# Nanobody variants against phosphoribosylglycinamide formyltransferase

The target is phosphoribosylglycinamide formyltransferase from Actinomycetota.

Target sequence: MLKIRQICLNFPETEERLNHGMPAFAVKNRSAFVFVQESKQRKNASIWFKALREVQEELIEQDPDRFFAPPYLGPAGWAGLRLDIDLDWSEVAQAMEEAWRLVAPKRAIKELDEATL

Starting nanobody, numbered sequentially rather than by an antibody scheme: QLQLVESGGGLVQAGGSMRLSCAASGSSFGFVMGWHRQAPGKQRELVAAIGIKVTKYDDSVKGRFTISRDNTKNTVYLQMNSLKVEDTAVYYCARVIIGVDGLEVYWGQGTQVTVSS

Backbone model:
Amino acid sequence: MLKIRQICLNFPETEERLNHGMPAFAVKNRSAFVFVQESKQRKNASIWFKALREVQEELIEQDPDRFFAPPYLGPAGWAGLRLDIDLDWSEVAQAMEEAWRLVAPKRAIKELDEATL
Amino acid sequence: QLQLVESGGGLVQAGGSMRLSCAASGSSFGFVMGWHRQAPGKQRELVAAIGIKVTKYDDSVKGRFTISRDNTKNTVYLQMNSLKVEDTAVYYCARVIIGVDGLEVYWGQGTQVTVSS
Repeated sequence: MLKIRQICLNFPETEERLNHGMPAFAVKNRSAFVFVQESKQRKNASIWFKALREVQEELIEQDPDRFFAPPYLGPAGWAGLRLDIDLDWSEVAQAMEEAWRLVAPKRAIKELDEATL
Repeated sequence: QLQLVESGGGLVQAGGSMRLSCAASGSSFGFVMGWHRQAPGKQRELVAAIGIKVTKYDDSVKGRFTISRDNTKNTVYLQMNSLKVEDTAVYYCARVIIGVDGLEVYWGQGTQVTVSS
């Protein structure tokens, strides 16, 4: 949880919101690009993140034990990743950046590109 | 796990052309990817970088080198034309991400480019 917050809040114009009592990260004045989903009853956690459909399909095809199509958002290309496993945080960071880039305005994308060139 | 694999290097005569390829493993797209080079006895220097909205070239290669990518193959290319002896170096593919602790750079193993007169 803390690590996902740290990654997401490093992106330009990004803020944390609450979605049904759970964290979500969104571009200011725009939609969320990731939702945190947690159930203490099932002792599991996941993130649902915006992705291109081709990427969603590839992630699930190559690793269906970790990635899935979340409810409601799966048909729109969003992907889910289980957090109750050993995580490759460079992989998580890349997924969060890709999700952010799909919703961010051109000026913010250019700002991030220039900072990472 | 992010892995970068370069290919395409070798020996070429001055004035010739060569295309380097960098394949990124793991279904993620490289959103800011670049090529660096290191000549013997010199520091590694940026050659070209490509982001979503930005492309950047070192002044020494502008007009001669072209960076591009094929997202369907997760591959970034460096087309090198009008090669000069001073272009001789080990060329490294790089990916910069926003990680938990800030900017993280991932390097390939490098491919040797030798330009003979």

All structures and binding effects described here are computed, not measured.

## Variant 1: F29Y

Computationally, the binder carrying F29Y binds less favorably than the starting design. The swap adds a hydroxyl to an aromatic ring in CDR1. Neither version settles into a reliable pose, so there are no contacts to explain the loss. The starting design remains the current lead.

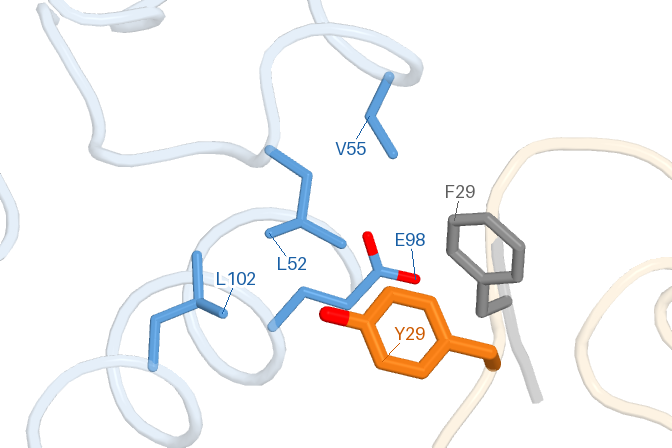
F29Y with the old side chain in gray, the new one in orange, and target residues Leu52, Val55, Glu98 and Leu102 in blue. In every panel, a dashed line is a polar contact in that particular model; the text follows the consensus of the predictions, so the two can differ.

## Variant 2: L103R

The predicted binding call for L103R is a gain. With leucine at this CDR3 position the binder has no dependable placement, whereas Arg103 hydrogen bonds to the backbone of target Ala115. Arginine's long reach and donor groups probably help anchor the loop near the target's C-terminus. This variant becomes the current lead.

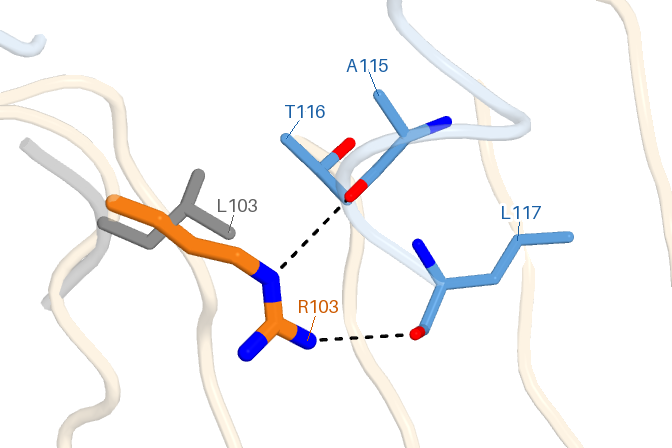
L103R with target residues Ala115, Thr116 and Leu117.

## Variant 3: A49R

As for A49R, the binder ends up with far worse predicted binding than the current lead. Ala49 in CDR2 rests against target Leu117, and with arginine there the complex no longer has a well-defined pose. A long, charged side chain is likely a poor replacement for a methyl group facing a leucine. Ala49 stays.

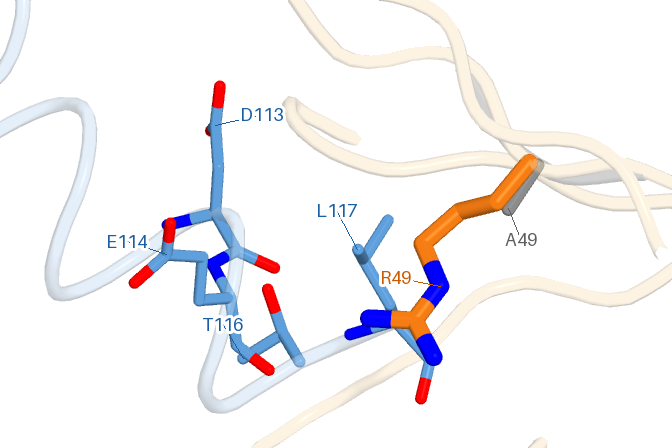
A49R laid onto the earlier design's pose, with target residues Asp113, Glu114, Thr116 and Leu117.

## Variant 4: G51L

Against the target, the G51L variant is predicted to perform far worse than the current lead. Gly51 in CDR2 only grazes target Asp113, and the leucine version cannot be placed reliably. Since there is little direct contact to lose, glycine may matter for the room it leaves or the backbone shapes it allows. The swap is dropped.

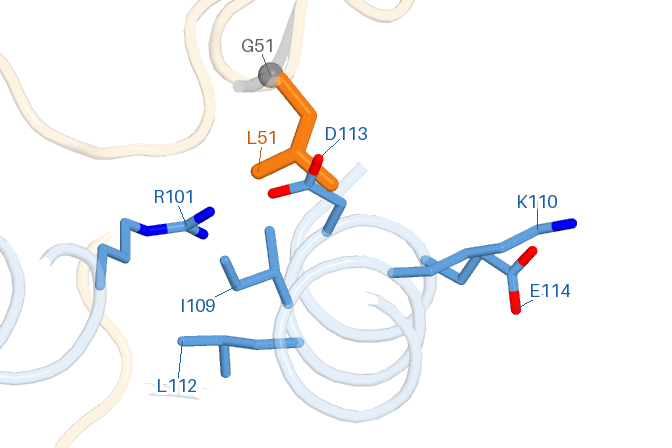
G51L laid onto the earlier design's pose, with target residues including Arg101, Ile109 and Asp113.

## Variant 5: A49M

Computationally, the binder carrying A49M compares unfavorably with the current lead. Methionine keeps alanine's contact with target Leu117, and binder Arg103 gains packing against target Thr116 and a hydrogen bond to its backbone. However, binder Gln1 loses its backbone hydrogen bond to target Asp88, and binder Val32 comes away from target Asp113 and Thr116.

Taken with A49R, this suggests that extra bulk at position 49 disturbs the fit even without a charge. Alanine is kept.

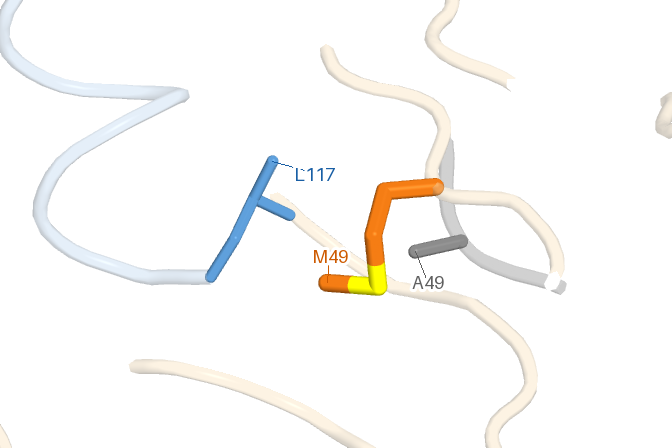
A49M with target residue Leu117.

## Variant 6: G99Q

The predicted call for G99Q is a large loss of binding. Gly99 in CDR3 lightly brushes target Ile7, Asn10 and Ala93, all in helices, while the glutamine variant finds no convincing pose. The loop probably passes too close to those helices to accommodate the side chain. The current lead is unchanged.

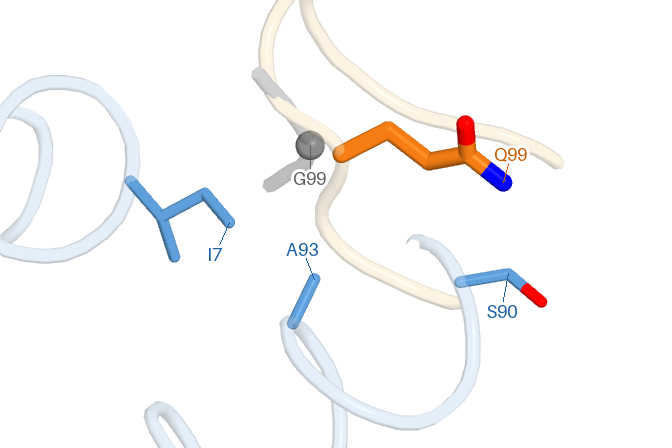
G99Q with target residues Ile7, Ser90 and Ala93.

## Variant 7: S28F

With S28F, the binder is predicted to end up binding better. Ser28 in CDR1 has no consistent partner, but Phe28 nestles against target Leu59, Glu91, Gln94 and Ala95. Binder Lys53 also picks up a contact with target Lys106.

The ring plausibly buries a helical surface that serine leaves uncovered. Leucine and alanine are natural partners for it, and glutamate and glutamine offer nonpolar methylene groups behind their polar tips. The current lead is now L103R+S28F.

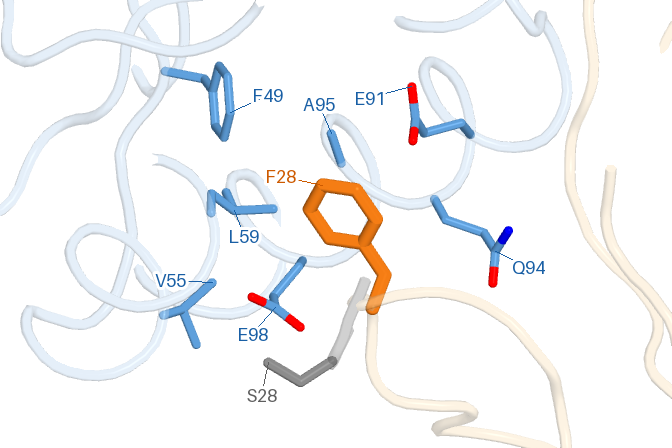
S28F with target residues including Leu59, Glu91, Gln94 and Ala95.

## Variant 8: I52V

The I52V variant is predicted to perform on par with the current lead. Either residue at this CDR2 position touches target Ile109 and makes a backbone hydrogen bond to target Asp113, which may be why removing a carbon matters so little. Valine also meets target Arg101, and binder Phe28 adds target Glu98, without a clear benefit. Ile52 stays.

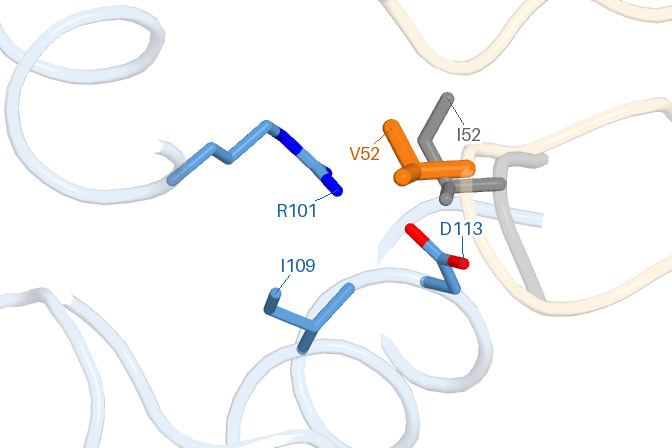
I52V with target residues Arg101, Ile109 and Asp113.

## Variant 9: I97M

In the computed comparison, the binder carrying I97M binds less well than the current lead. Ile97 in CDR3 lies against target Ser90, and methionine extends that contact to Gln94. Elsewhere, binder Phe31, Ile52 and Lys53 lose their respective contacts with target Glu97, Ile109 and Lys106. The longer, more flexible side chain may gain local reach at the cost of how CDR1 and CDR2 sit. It is not carried forward.

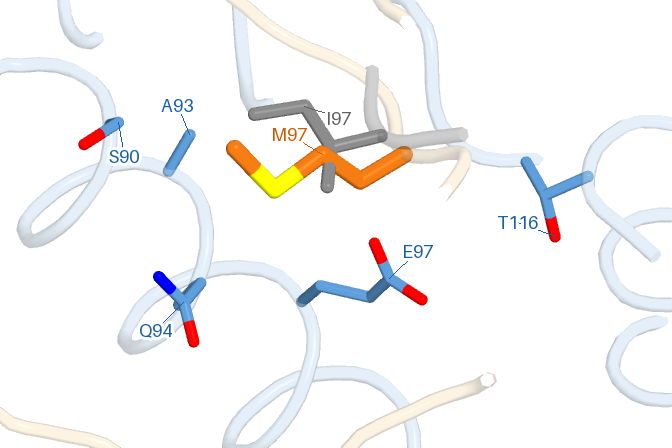
I97M with target residues including Ser90, Gln94 and Glu97.

## Variant 10: F28I

The computed binding call for F28I is a large loss. Binder Phe28 covers target Leu59, Glu91, Gln94 and Ala95, whereas isoleucine leaves the binder without a trustworthy pose. Being hydrophobic is apparently not enough here, and a branched side chain may be unable to lie where the flat ring does. Phe28 is kept.

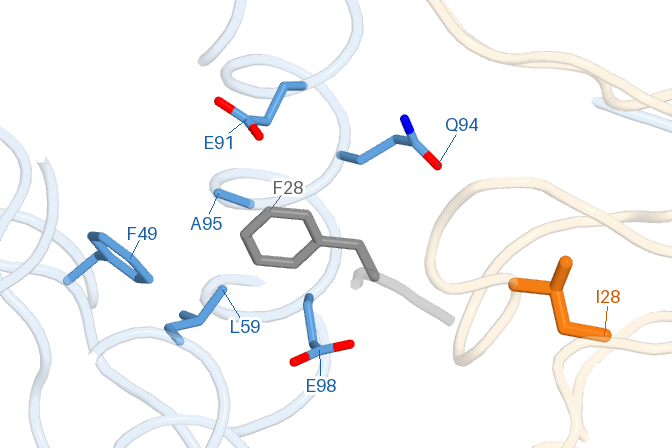
F28I laid onto the earlier design's pose, with target residues including Leu59, Glu91, Gln94 and Ala95.

## Variant 11: V32N

As for V32N, the binder ends up with better predicted binding. Val32 in CDR1 sits against target Thr116 and Leu117. Asparagine preserves that packing and adds hydrogen bonds to target Asp113 and Thr116, so a compact amide seems to suit this partly polar patch.

Binder Tyr106 also gains contact with target Ser90. In exchange, binder Ile52 loses both target Ile109 and its backbone bond to Asp113, and binder Lys53 leaves target Lys106. The new interactions appear to outweigh those CDR2 losses, and the current lead becomes L103R+S28F+V32N.

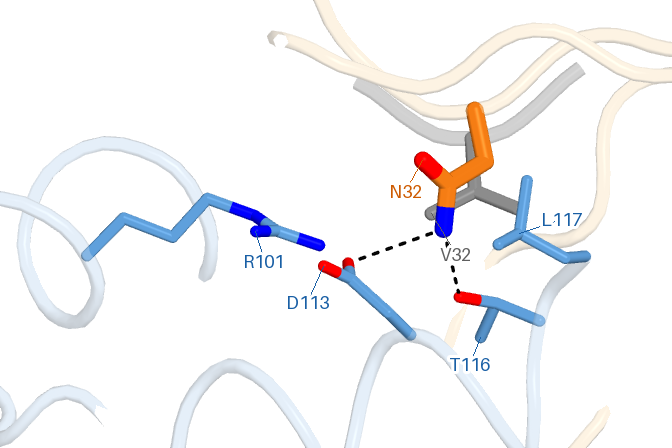
V32N with target residues Arg101, Asp113, Thr116 and Leu117.

## Variant 12: G99H

Against the target, the G99H variant is predicted to do far worse than the current lead. The backbone of binder Gly99 now hydrogen bonds to target Asn10, and with histidine no reliable pose emerges. Glutamine fares similarly despite its different chemistry, which suggests a need for glycine's small size or backbone freedom. Gly99 stays.

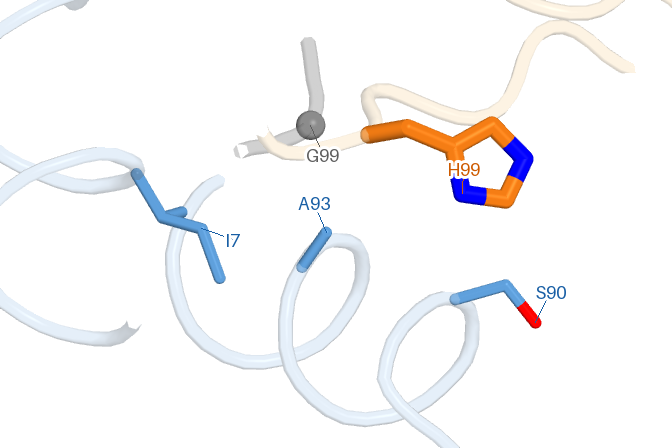
G99H with target residues Ile7, Ser90 and Ala93.

## Variant 13: Y106L

Computationally, the binder carrying Y106L binds less favorably than the current lead. Both side chains at this CDR3 position touch target Ser90. The difference shows up at binder Leu2, which loses its backbone hydrogen bond to Ser90 and leans on target Gln94 instead. The tyrosine ring may help position the nanobody's N-terminus, and it is retained.

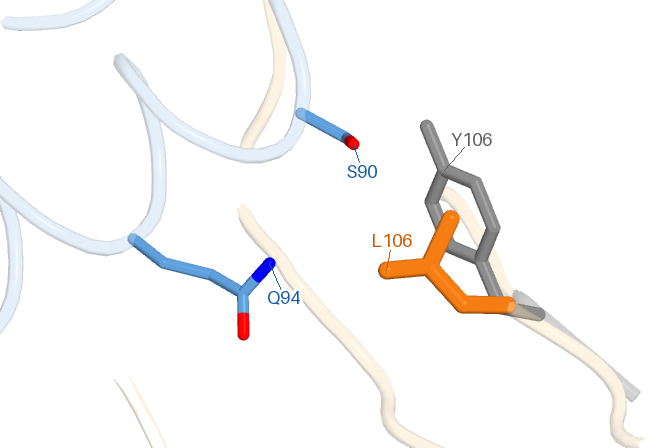
Y106L with target residues Ser90 and Gln94.

## Variant 14: V54I

The predicted binding call for V54I is essentially no change. Val54 in CDR2 hardly reaches target Leu117, and isoleucine's extra carbon closes the gap. Binder Asn32 and Ala49 already contact that leucine, so there may be little left to gain. The current lead keeps Val54.

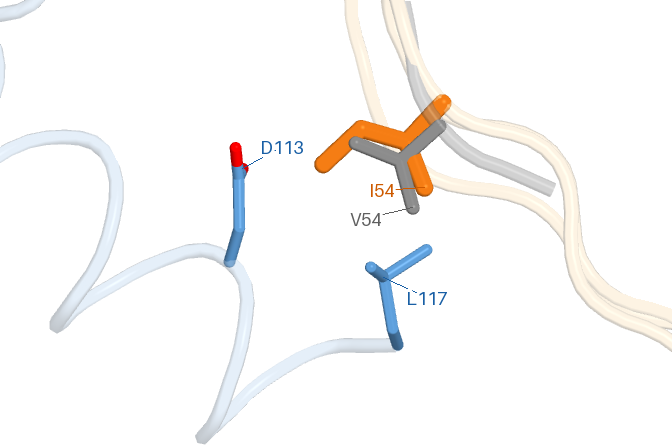
V54I with target residues Asp113 and Leu117.

## Variant 15: F28T

With F28T, the binder is expected to end up binding worse. Binder Phe28 spans target Leu59, Glu91, Gln94, Ala95 and Glu98, while threonine reaches only Glu58 and Leu59.

Its neighbors adjust, with binder Ser27 hydrogen bonding to target Gln94 and binder Phe29 settling against target Phe49 and Leu59. However, the backbone bonds from binder Leu2 to target Ser90 and from binder Gly99 to target Asn10 disappear, suggesting that the ring helps seat more than its own loop. The swap is dropped.

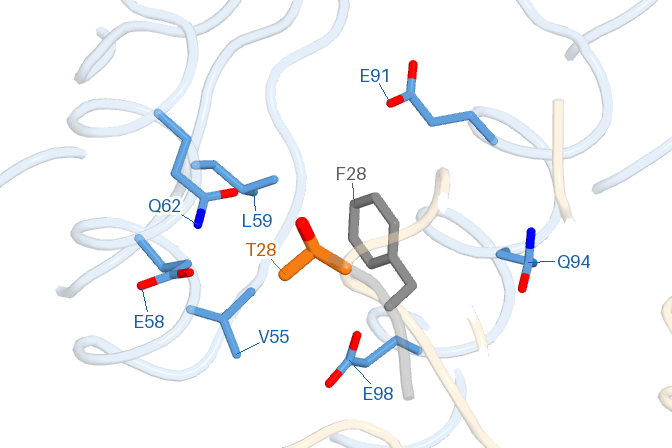
F28T with target residues including Glu58, Leu59, Gln94 and Glu98.

## Variant 16: G51L

Made this time with Phe28 and Asn32 in the binder, the G51L variant is predicted to perform worse than the current lead. Glycine only skims target Leu117. Leucine makes fuller contact with it, but binder Asn32 and Ala49 both lose theirs, so the larger side chain seems to displace existing packing. Gly51 stays.

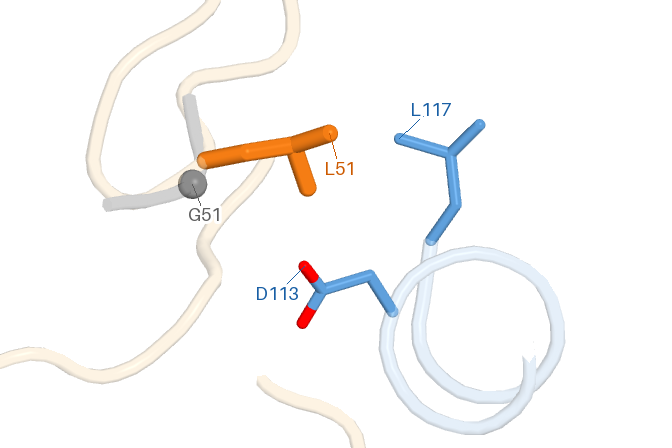
G51L with target residues Asp113 and Leu117.

## Variant 17: F28S

Computationally, the binder carrying F28S, a return to the starting residue, compares unfavorably with the current lead. The ring's broad packing gives way to glancing contact with target Glu58, Leu59 and Glu98. Binder Phe29 moves onto target Phe49, Leu59 and Gln94, while binder Leu2 loses its backbone bond to target Ser90. As with threonine, the neighboring ring apparently cannot make up the difference, and Phe28 is kept.

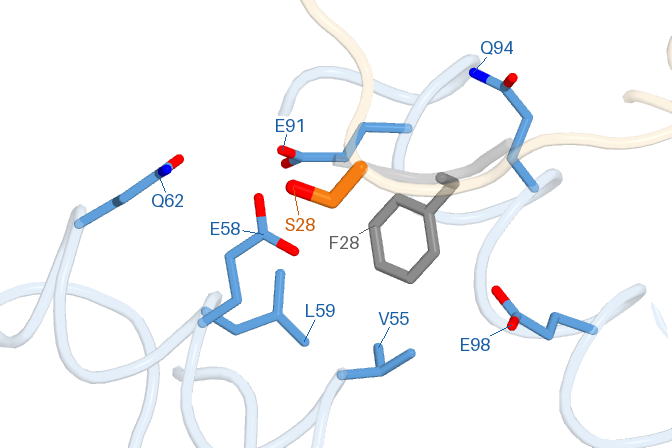
F28S with target residues including Glu58, Leu59, Gln94 and Glu98.

## Variant 18: F28I

The predicted binding call for F28I, now alongside binder Asn32, is a large loss. Isoleucine leaves the patch that phenylalanine occupies and merely brushes target Gln62. Binder Phe29 picks up target Leu59, and binder Tyr106 loses target Ser90. Losing the ring's packing is the likely cost, though the contacts do not fully explain why isoleucine does worse than serine or threonine. The current lead stands.

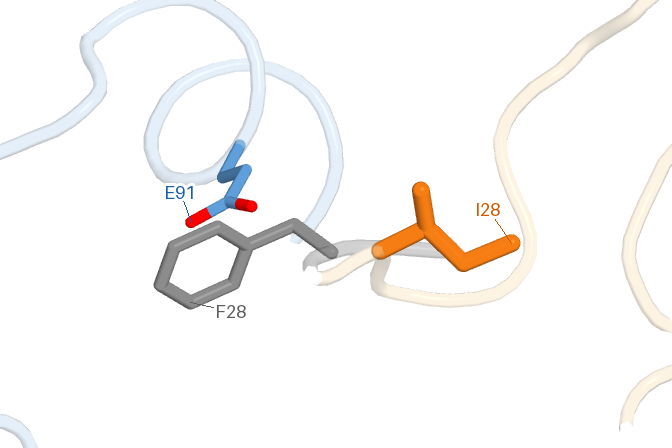
F28I with the old binder laid onto the new pose, showing target residue Glu91.

## The resulting design

The best design overall is S28F+V32N+L103R. It is predicted to bind far better than the starting nanobody, and its interface is modelled with confidence.

Final sequence: QLQLVESGGGLVQAGGSMRLSCAASGSFFGFNMGWHRQAPGKQRELVAAIGIKVTKYDDSVKGRFTISRDNTKNTVYLQMNSLKVEDTAVYYCARVIIGVDGREVYWGQGTQVTVSS

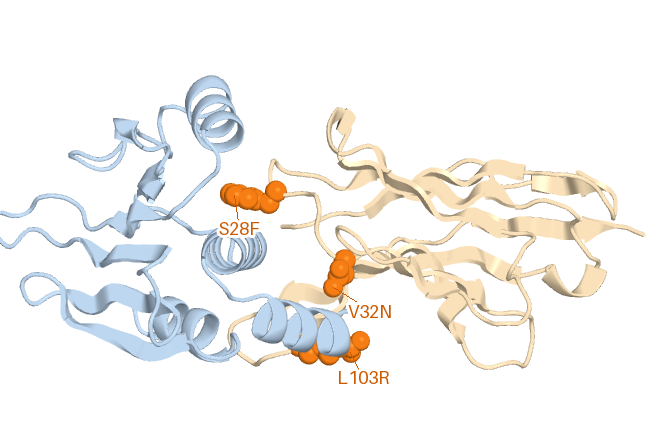
The whole final complex, with the target in pale blue, the binder in pale orange, and the side chains changed by S28F+V32N+L103R as orange spheres.

## What this target wants from a binder

The predictions favor a flat aromatic side chain at binder position 28, where phenylalanine covers the helical patch around target Leu59, Gln94 and Ala95. Near the target's C-terminus they favor hydrogen bonding, with a compact amide at binder position 32 for target Asp113 and Thr116, and a long donor such as arginine at 103 for the backbone of target Ala115.

CDR3 carries much of the remaining modelled interface. Binder Ile98 lies against target Asn10, Phe11, Leu112 and Thr116, and binder Val100 against target Lys3, Gln6 and Ile7, while the backbones of binder Gly99 and Val100 bond to target Asn10. Binder Val96, Ile97 and Tyr106 meet target Thr116, Gln94 and Ser90, respectively, with isoleucine preferred over methionine at 97 and tyrosine over leucine at 106. Outside that loop, binder Phe31 rests on target Glu98, and the backbones of binder Gln1 and Leu2 bond to target Asp88 and Ser90.

The predictions tolerate exchanging valine and isoleucine at binder positions 52 and 54, but they disfavor giving up the ring at 28 or adding bulk at Ala49, Gly51 or Gly99. A larger side chain that gains a contact is worth checking against what the rest of the interface loses.